# Antibody replacements against a Streptomyces response regulator

The surface covered by this antibody Fv is a patch of helices and loops on a Streptomyces response regulator transcription factor. All structures here are modeled, so every effect on binding is a prediction, not a measurement.

Target: MRRTGELTPAERDVLCLLGAGLSNAEIADQLYLSAGTVKAHISRILTRTGCATRVQAAVLAHEAGLLTNRWALP

Starting Fv: VH: QVQLQESGPGLVKPSQTLSLTCTVSAYSITSNYGWNWIRQHPGKGLEWIGYIRHDGKTKYNPSLKSRVTISRDTSKNQFSLKLSSVTAADTAVYYCARSEYRHALDSWGQGTTLTVSS VL: DIQMTQSPSSLSASVGDRVTITCRASQNVKFFLAWYQQKPGKVPKPLIYSASRLQSGVPSRFSGSGSGTDFTLTISSLQPEDVATYFCHQSFGSSWTFGAGTKLELK

Predicted starting complex, target first:
């Protein structure tokens, strides 16, 4: 079941860094975004993936291989 | 292939303001990158001065922050460094460089030497 | 401010040797660590980003490892063209900082 297939590219980037253990402020700094924008992306990610918590979303990122696919390749 | 080119005076007197410009080709400075100034002192390592982001937000090295302004002119696709109250300690090769979203400095200018001398 | 300590400050090695250069951060920088090569009279060239990712066009004999505070750049088989100074760079903190560099020479 592909719970991440409905995410926008920006949402997938946020989910990837969230799974890598970054805070909202660190994600914002990495992606050249505001902290408020990152918080909004995380809220949409939780809704679209059916995750209730940030921890569940981080587990999903690992299970979907997002860290490997986004940050493992140049 | 983004290209960056520094330009400036080469020689500046103590207490004056150093002003350098980086001209960017093949990419807009409003594309989602950071636009950085970095310097290298004679026979020494590299020092990050600061950047201006695609959206105009700046970040400066705290040790230089009181003397540094980085600005941009989007119509000319240029960003600039002003460093006030220069001393001999500011003599260095100055580079402009682009940082991508993972913060790698993936493209560098050729560098321009700036000497502060009486 | 996050300080980056490189070791060694210089080294000599022979063609074909495995060369290891290390970098230690004074605070946890996660994987936001890059390596740059600077040949004499030239501009710095990116080698490694995100601690272990090879920049496009960089030979596969270069590799990076580590996370957090301890990082390593490895050249698996030294070539004559690898004579250069190598710098690490952290981009996690509020001020980005470089290591002092490691000068690599041929024996």
């Amino acid at each position: 079941m592909r719970r991440t297939g409905e995410l926008t590219p920006a949402e997938r980037d946020v989910l990837c860094l969230l799974g890598a253990g970054l805070s909202n402020a660190e994600i914002a700094d990495q992606l050249y975004l505001s902290a408020g924008t990152v918080k909004a992306h995380i809220s949409r990610i939780l809704t679209r993936t059916g995750c209730a918590t940030r921890v569940q979303a981080a587990v999903l990122a690992h299970e979907a291989g997002l860290l490997t696919n986004r940050w493992a390749l140049p | 292939q983004v290209q960056l080119q520094e330009s400036g005076p080469g020689l500046v007197k103590p207490s004056q303001t150093l002003s350098l410009t980086c001209t960017v080709s093949a990419y807009s400075i409003t594309s989602n990158y950071g636009w950085n100034w970095i310097r290298q002192h004679p026979g020494k390592g590299l020092e990050w001065i600061g950047y201006i982001r695609h959206d105009g937000k700046t970040k400066y090295n705290p040790s230089l922050k009181s003397r540094v302004t980085i600005s941009r002119d989007t119509s000319k696709n240029q960003f600039s460094l002003k460093l006030s109250s220069v001393t001999a300690a500011d003599t260095a090769v100055y580079y402009c460089a682009r940082s991508e979203y993972r913060h790698a400095l993936d493209s560098w200018g050729q560098g321009t030497t700036l000497t502060v001398s009486s | 401010d996050i300080q980056m300590t490189q070791s060694p400050s210089s080294l000599s090695a022979s063609v074909g040797d495995r060369v290891t250069i290390t970098c230690r951060a004074s605070q946890n920088v996660k994987f936001f660590l890059a390596w740059y090569q600077q040949k004499p009279g030239k501009v710095p060239k990116p080698l490694i980003y995100s601690a272990s990712r090879l920049q496009s066009g960089v030979p596969s004999r270069f590799s990076g490892s580590g996370s957090g505070t301890d990082f390593t750049l490895t050249i698996s088989s030294l070539q004559p063209e690898d004579v250069a100074t190598y710098f690490c760079h952290q981009s996690f903190g509020s001020s980005w900082t470089f290591g002092a560099g490691t000068k690599l020479e041929l024996k």

Numbering is sequential along each chain. Initially, the heavy chain surrounds target Asp29 and Tyr32, while the light chain covers target Leu17, Leu22, Gln30 and Trp71. Each variant is compared with the parent, the best design so far.

## Heavy-chain D55M / light-chain K30I

The predicted effect is strongly positive. Heavy-chain position 55, in CDR-H2, stays off the target with either residue. In CDR-L1, Lys30 makes no lasting contact, whereas Ile30 grazes target Cys16, Leu17, Ala20 and Leu67, a nonpolar patch that plausibly prefers a hydrocarbon to a charge. Heavy-chain Asn32 and light-chain Ser91 also gain hydrogen bonds, to target Tyr32 and Gln30 respectively. Both replacements carry forward.

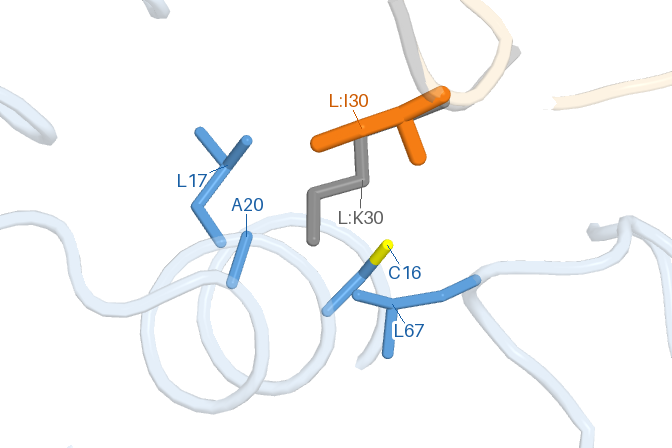
Light-chain K30I (old side chain gray, new orange) near target Cys16, Leu17, Ala20 and Leu67 (blue), with the old binder laid onto the new pose. Here and below, any dashes link polar atoms that lie close in one sampled model; the text goes by what most predictions agree on, which may be fewer bonds.

## Heavy-chain E100P/Y101E/R102H

This variant comes out ahead in the prediction. In CDR-H3, Pro100 brushes target Tyr32 as Glu100 did, and Glu101 takes over Tyr101's packing against that ring. His102 gives up Arg102's salt bridge to target Asp13, while light-chain Phe92 gains contact with target Gln30. Proline may steady the loop, though the contacts do not settle the cause. This becomes the parent.

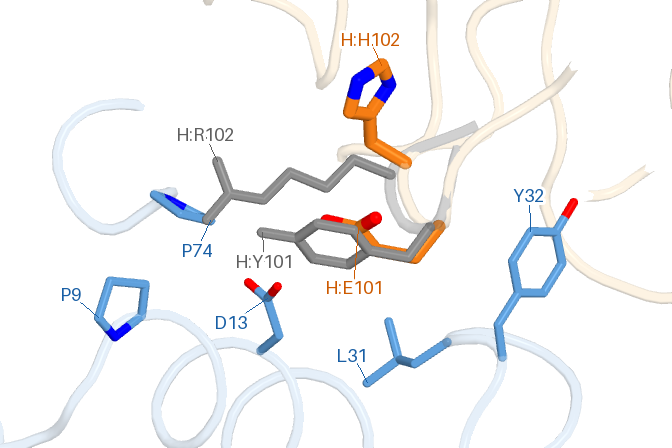
Heavy-chain Y101E/R102H with target Pro9, Asp13, Leu31, Tyr32 and Pro74.

## Light-chain F31V/G93S

The result is a predicted loss. Phe31 in CDR-L1 lies against target Asp13 and Cys16, but the shorter valine only skims target Leu67. In CDR-L3, Ser93 lacks the backbone hydrogen bond that Gly93 makes to target Gln30. Heavy-chain Glu101 also approaches the like charge of target Asp13. Any of these could contribute.

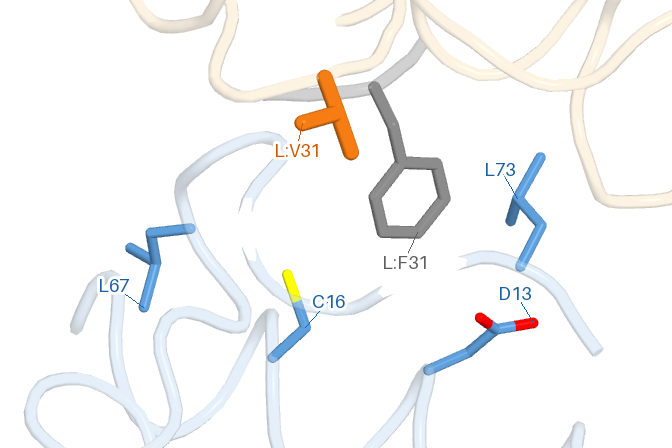
Light-chain F31V with target Asp13, Cys16, Leu67 and Leu73.

## Heavy-chain Y33N/G34L/P100I

This combination falls far behind in the prediction. CDR-H1 engages target Tyr32 more closely, through Asn33's backbone and Leu34's side chain, while Ile100 loses touch with it. Meanwhile, heavy-chain Tyr51 leaves that ring, heavy-chain Lys57 loses its salt bridge to target Asp29, and light-chain Gly93 loses its hydrogen bond. Bulk in place of glycine may disturb the surrounding fit.

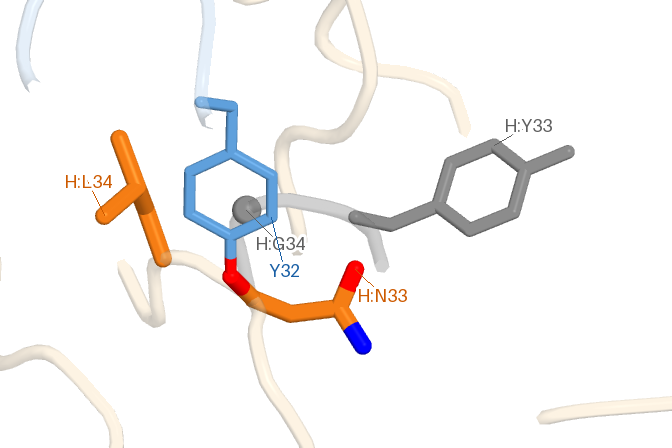
Heavy-chain Y33N/G34L beside target Tyr32.

## Heavy-chain K57H/P100Y

The predicted effect is negative. In CDR-H2, the shorter, mostly neutral His57 trades Lys57's salt bridge for a faint contact with target Asp29. Tyr100 presses against target Tyr32 more than proline does, but heavy-chain Tyr51 and Glu101 lose their packing there. New hydrogen bonds to target Asp13 and Asp29 apparently do not compensate.

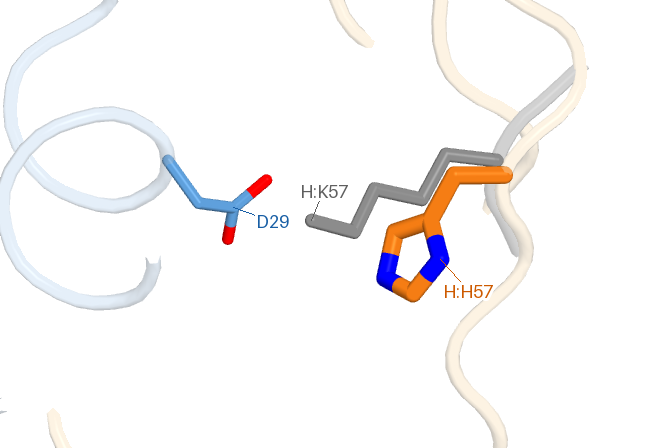
Heavy-chain K57H near target Asp29, with the old binder laid onto the new pose.

## Heavy-chain K57R / light-chain W96Y

The prediction is essentially unchanged. Arg57 preserves the salt bridge to target Asp29, suggesting that either long, positive side chain serves. In CDR-L3, Tyr96 touches target Tyr32 as lightly as tryptophan does. Heavy-chain Tyr51 and His103 lose some packing, and the parent stays.

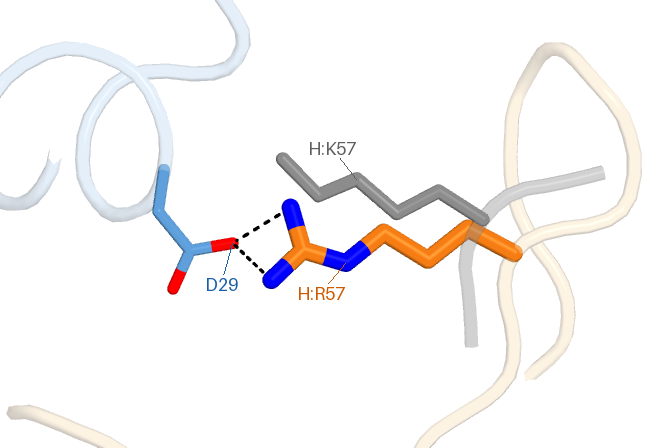
Heavy-chain K57R beside target Asp29.

## Heavy-chain N32D/P100I

A large predicted loss follows. Asn32 in CDR-H1 hydrogen-bonds to the backbone of target Tyr32, and aspartate, which lacks the amide donor, does not. Ile100 keeps proline's marginal contact, but heavy-chain Tyr51 and Glu101 come off the target ring, and light-chain Ser91 loses its bond to target Gln30. Either replacement could be responsible.

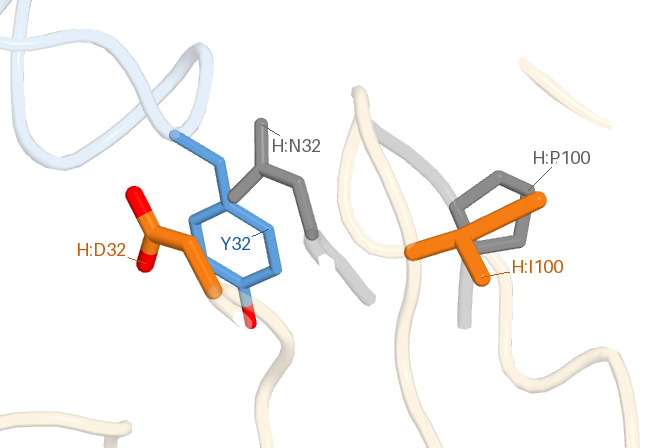
Heavy-chain N32D/P100I beside target Tyr32.

## Heavy-chain R53K / light-chain S50T

Here the predicted effect is strongly negative. Like Arg53, Lys53 in CDR-H2 forms a salt bridge with target Asp29 and rests against target Tyr32. Thr50 in CDR-L2 adds a glancing contact with target Arg70. Arginine's flat guanidinium might suit the aromatic ring better, but the contacts leave the loss unexplained.

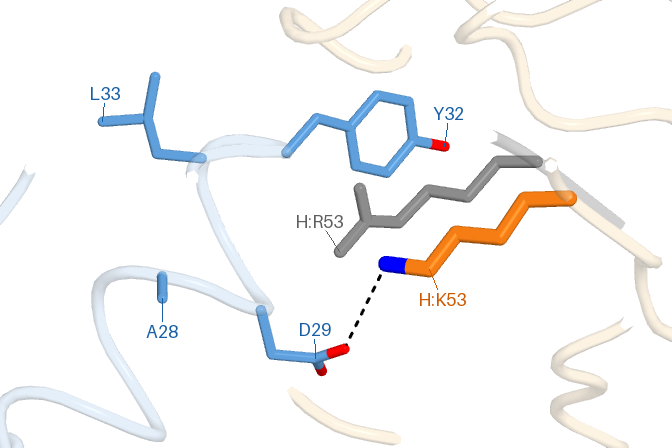
Heavy-chain R53K with target Ala28, Asp29, Tyr32 and Leu33.

## Heavy-chain G34W/P100F

The pair comes out far behind in the prediction. Gly34 and Pro100 both sit at the edge of target Tyr32 in the parent. The variant cannot be placed reliably on the target, so its contacts are unknown. Two large rings may crowd the space this tyrosine occupies.

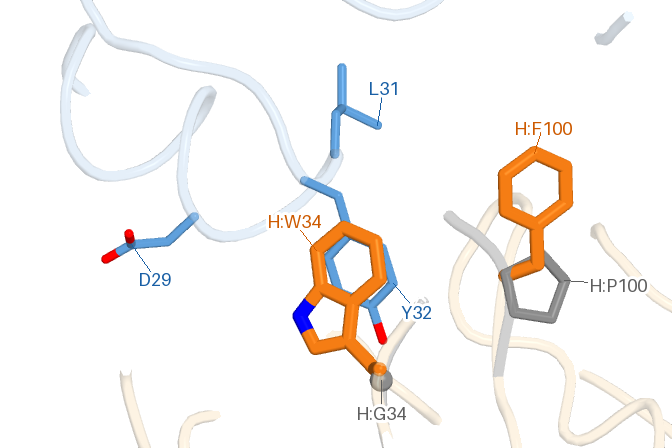
Heavy-chain G34W/P100F laid onto the earlier design's pose, with target Asp29, Leu31 and Tyr32.

## Heavy-chain G34N / light-chain F32M

These replacements bring a large predicted loss. The parent's Phe32, in CDR-L1, spans target Leu17, Gln30 and Leu31, and no dependable binding geometry emerges for the variant. Flexible methionine may cover that surface poorly, or asparagine may not fit where Gly34 borders target Tyr32.

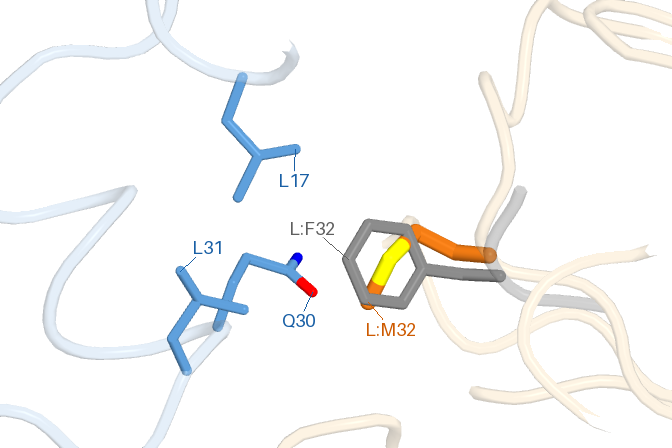
Light-chain F32M with target Leu17, Gln30 and Leu31.

## Heavy-chain R53Y / light-chain F32I

The predicted effect is sharply negative. Tyr53 stays against target Tyr32 but reduces the salt bridge with target Asp29 to a hydrogen bond. Ile32 only grazes target Leu17 and Gln30 and misses target Leu31, while neighboring light-chain Phe31 and Phe92 also lose contacts. The missing charge and the missing ring are both plausible costs.

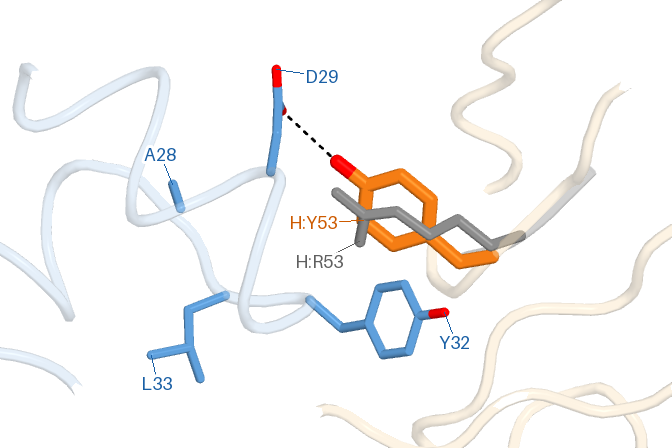
Heavy-chain R53Y with target Ala28, Asp29, Tyr32 and Leu33.

## Heavy-chain A104E / light-chain W96E

This pair yields a predicted gain. Position 104 in CDR-H3 has no persistent target contact before or after, and Glu96 drops tryptophan's slight contact with target Tyr32. The benefit may be indirect: heavy-chain Glu101 now reaches target Leu31 and His102 hydrogen-bonds to target Asp13, although His103 loses packing against target Gln30. Both glutamates join the parent.

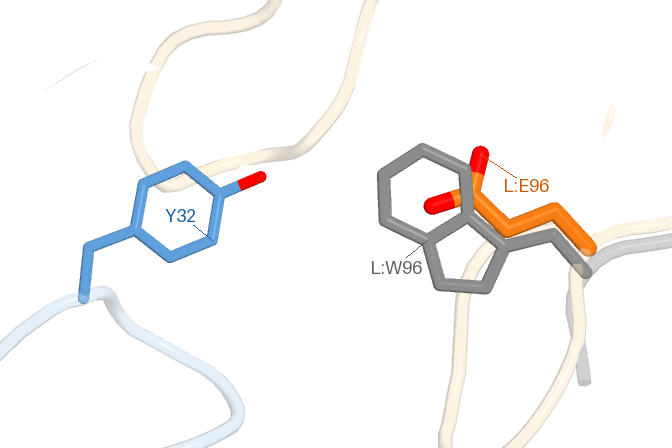
Light-chain W96E near target Tyr32.

## Heavy-chain S99G / light-chain F32W

The prediction stays about level. Gly99 in CDR-H3 gives up serine's hydrogen bond to target Tyr32. Trp32 still covers target Leu17 and Gln30, though not Leu31, and the light chain gains contacts with target Leu67 and Arg70. An aromatic alternative seems tolerated, although opposing effects could be canceling. Neither replacement is kept.

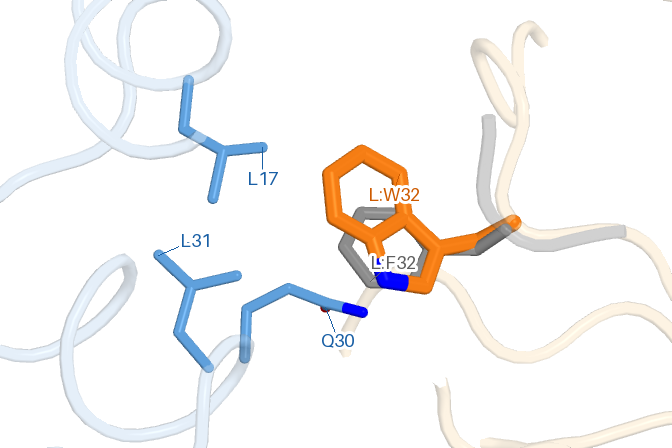
Light-chain F32W with target Leu17, Gln30 and Leu31.

## Heavy-chain K59H / light-chain F31R/S50P

This set lands far behind in the prediction. In the parent, Lys59 in CDR-H2 forms a salt bridge with target Asp29, Phe31 lies against target Asp13, Cys16 and Arg70, and Ser50 skims Arg70. The variant's placement is too uncertain to read. Losing the lysine's charge, putting arginine near target Arg70, or constraining CDR-L2 with proline could each hurt.

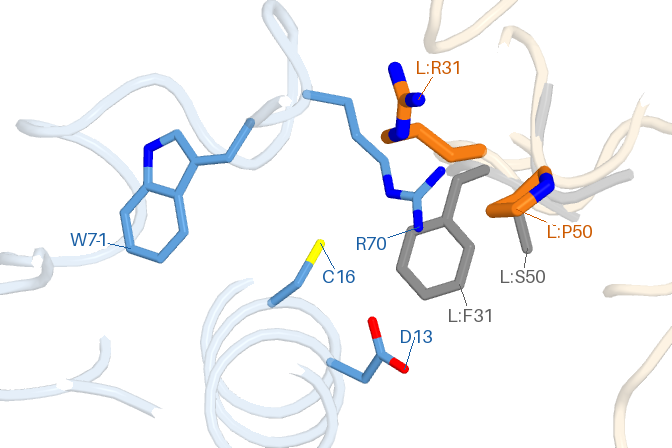
Light-chain F31R/S50P laid onto the earlier design's pose, with target Asp13, Cys16, Arg70 and Trp71.

## Heavy-chain M55D/L105F

The predicted effect is neutral. Neither position holds a target contact with either residue, and contacts around target Tyr32 merely reshuffle. Restoring Asp55 without evident cost hints that light-chain K30I drove the first gain, though L105F clouds the comparison. The parent is retained.

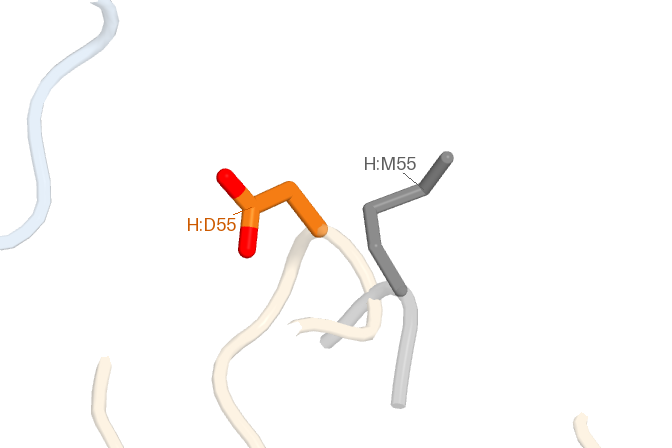
Heavy-chain M55D, with no target residue close enough to be drawn.

## Heavy-chain Y33Q / light-chain I30R

The variant comes out behind in the prediction. Gln33, like tyrosine, only brushes target Tyr32. Arg30 exchanges isoleucine's packing against target Leu17 for contact with target Ala20. As with the original lysine, a positive charge seems less suited to this nonpolar patch, though Y33Q may contribute.

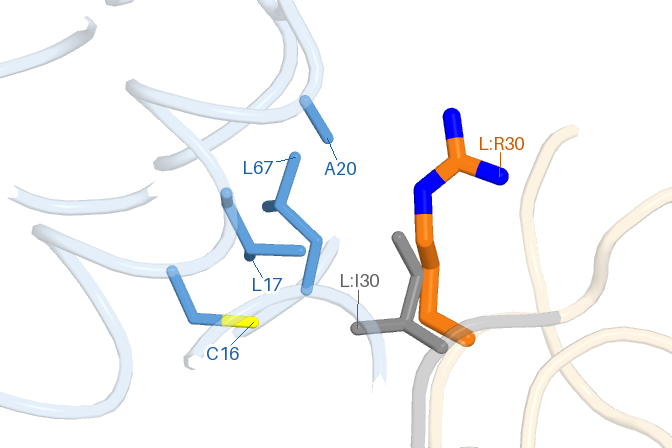
Light-chain I30R with target Cys16, Leu17, Ala20 and Leu67.

## The resulting design

The best design carries heavy-chain D55M/E100P/Y101E/R102H/A104E and light-chain K30I/W96E. It comes out far ahead of the start in the prediction, with a confidently modeled interface.

Final Fv: VH: QVQLQESGPGLVKPSQTLSLTCTVSAYSITSNYGWNWIRQHPGKGLEWIGYIRHMGKTKYNPSLKSRVTISRDTSKNQFSLKLSSVTAADTAVYYCARSPEHHELDSWGQGTTLTVSS VL: DIQMTQSPSSLSASVGDRVTITCRASQNVIFFLAWYQQKPGKVPKPLIYSASRLQSGVPSRFSGSGSGTDFTLTISSLQPEDVATYFCHQSFGSSETFGAGTKLELK

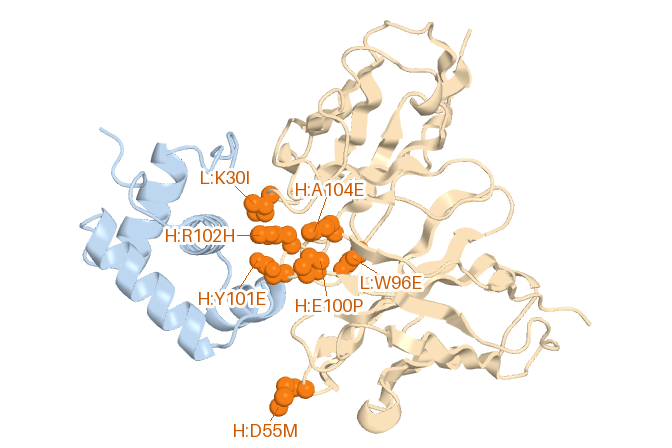
The final complex, with the target pale blue, the binder pale orange and side chains that differ from the start as orange spheres.

## What this target wants

Because every variant combines replacements, preferences at single positions remain inferences.

Around target Tyr32, the predictions favor heavy-chain Tyr51, Arg53, Glu101 and His103 for packing, Asn32 for a hydrogen bond to the target backbone, and compact Gly34 and Pro100 at the rim. At target Asp29, they favor positive charge: lysine or arginine at heavy-chain 57 and lysine at 59.

Along target Cys16, Leu17 and Leu31, they favor nonpolar light-chain residues: Ile30, Phe31 and an aromatic ring at 32. Light-chain Ser91 and Gly93 hold target Gln30 through their backbones, with Phe92 alongside. Glutamates at heavy-chain 104 and light-chain 96 are favored as a pair, without direct contact.

The predictions argue against added bulk at heavy-chain 34 or 100, replacing heavy-chain Arg53 even with lysine, removing positive charge near target Asp29, putting positive charge at light-chain 30, and giving up the rings at light-chain 31 and 32.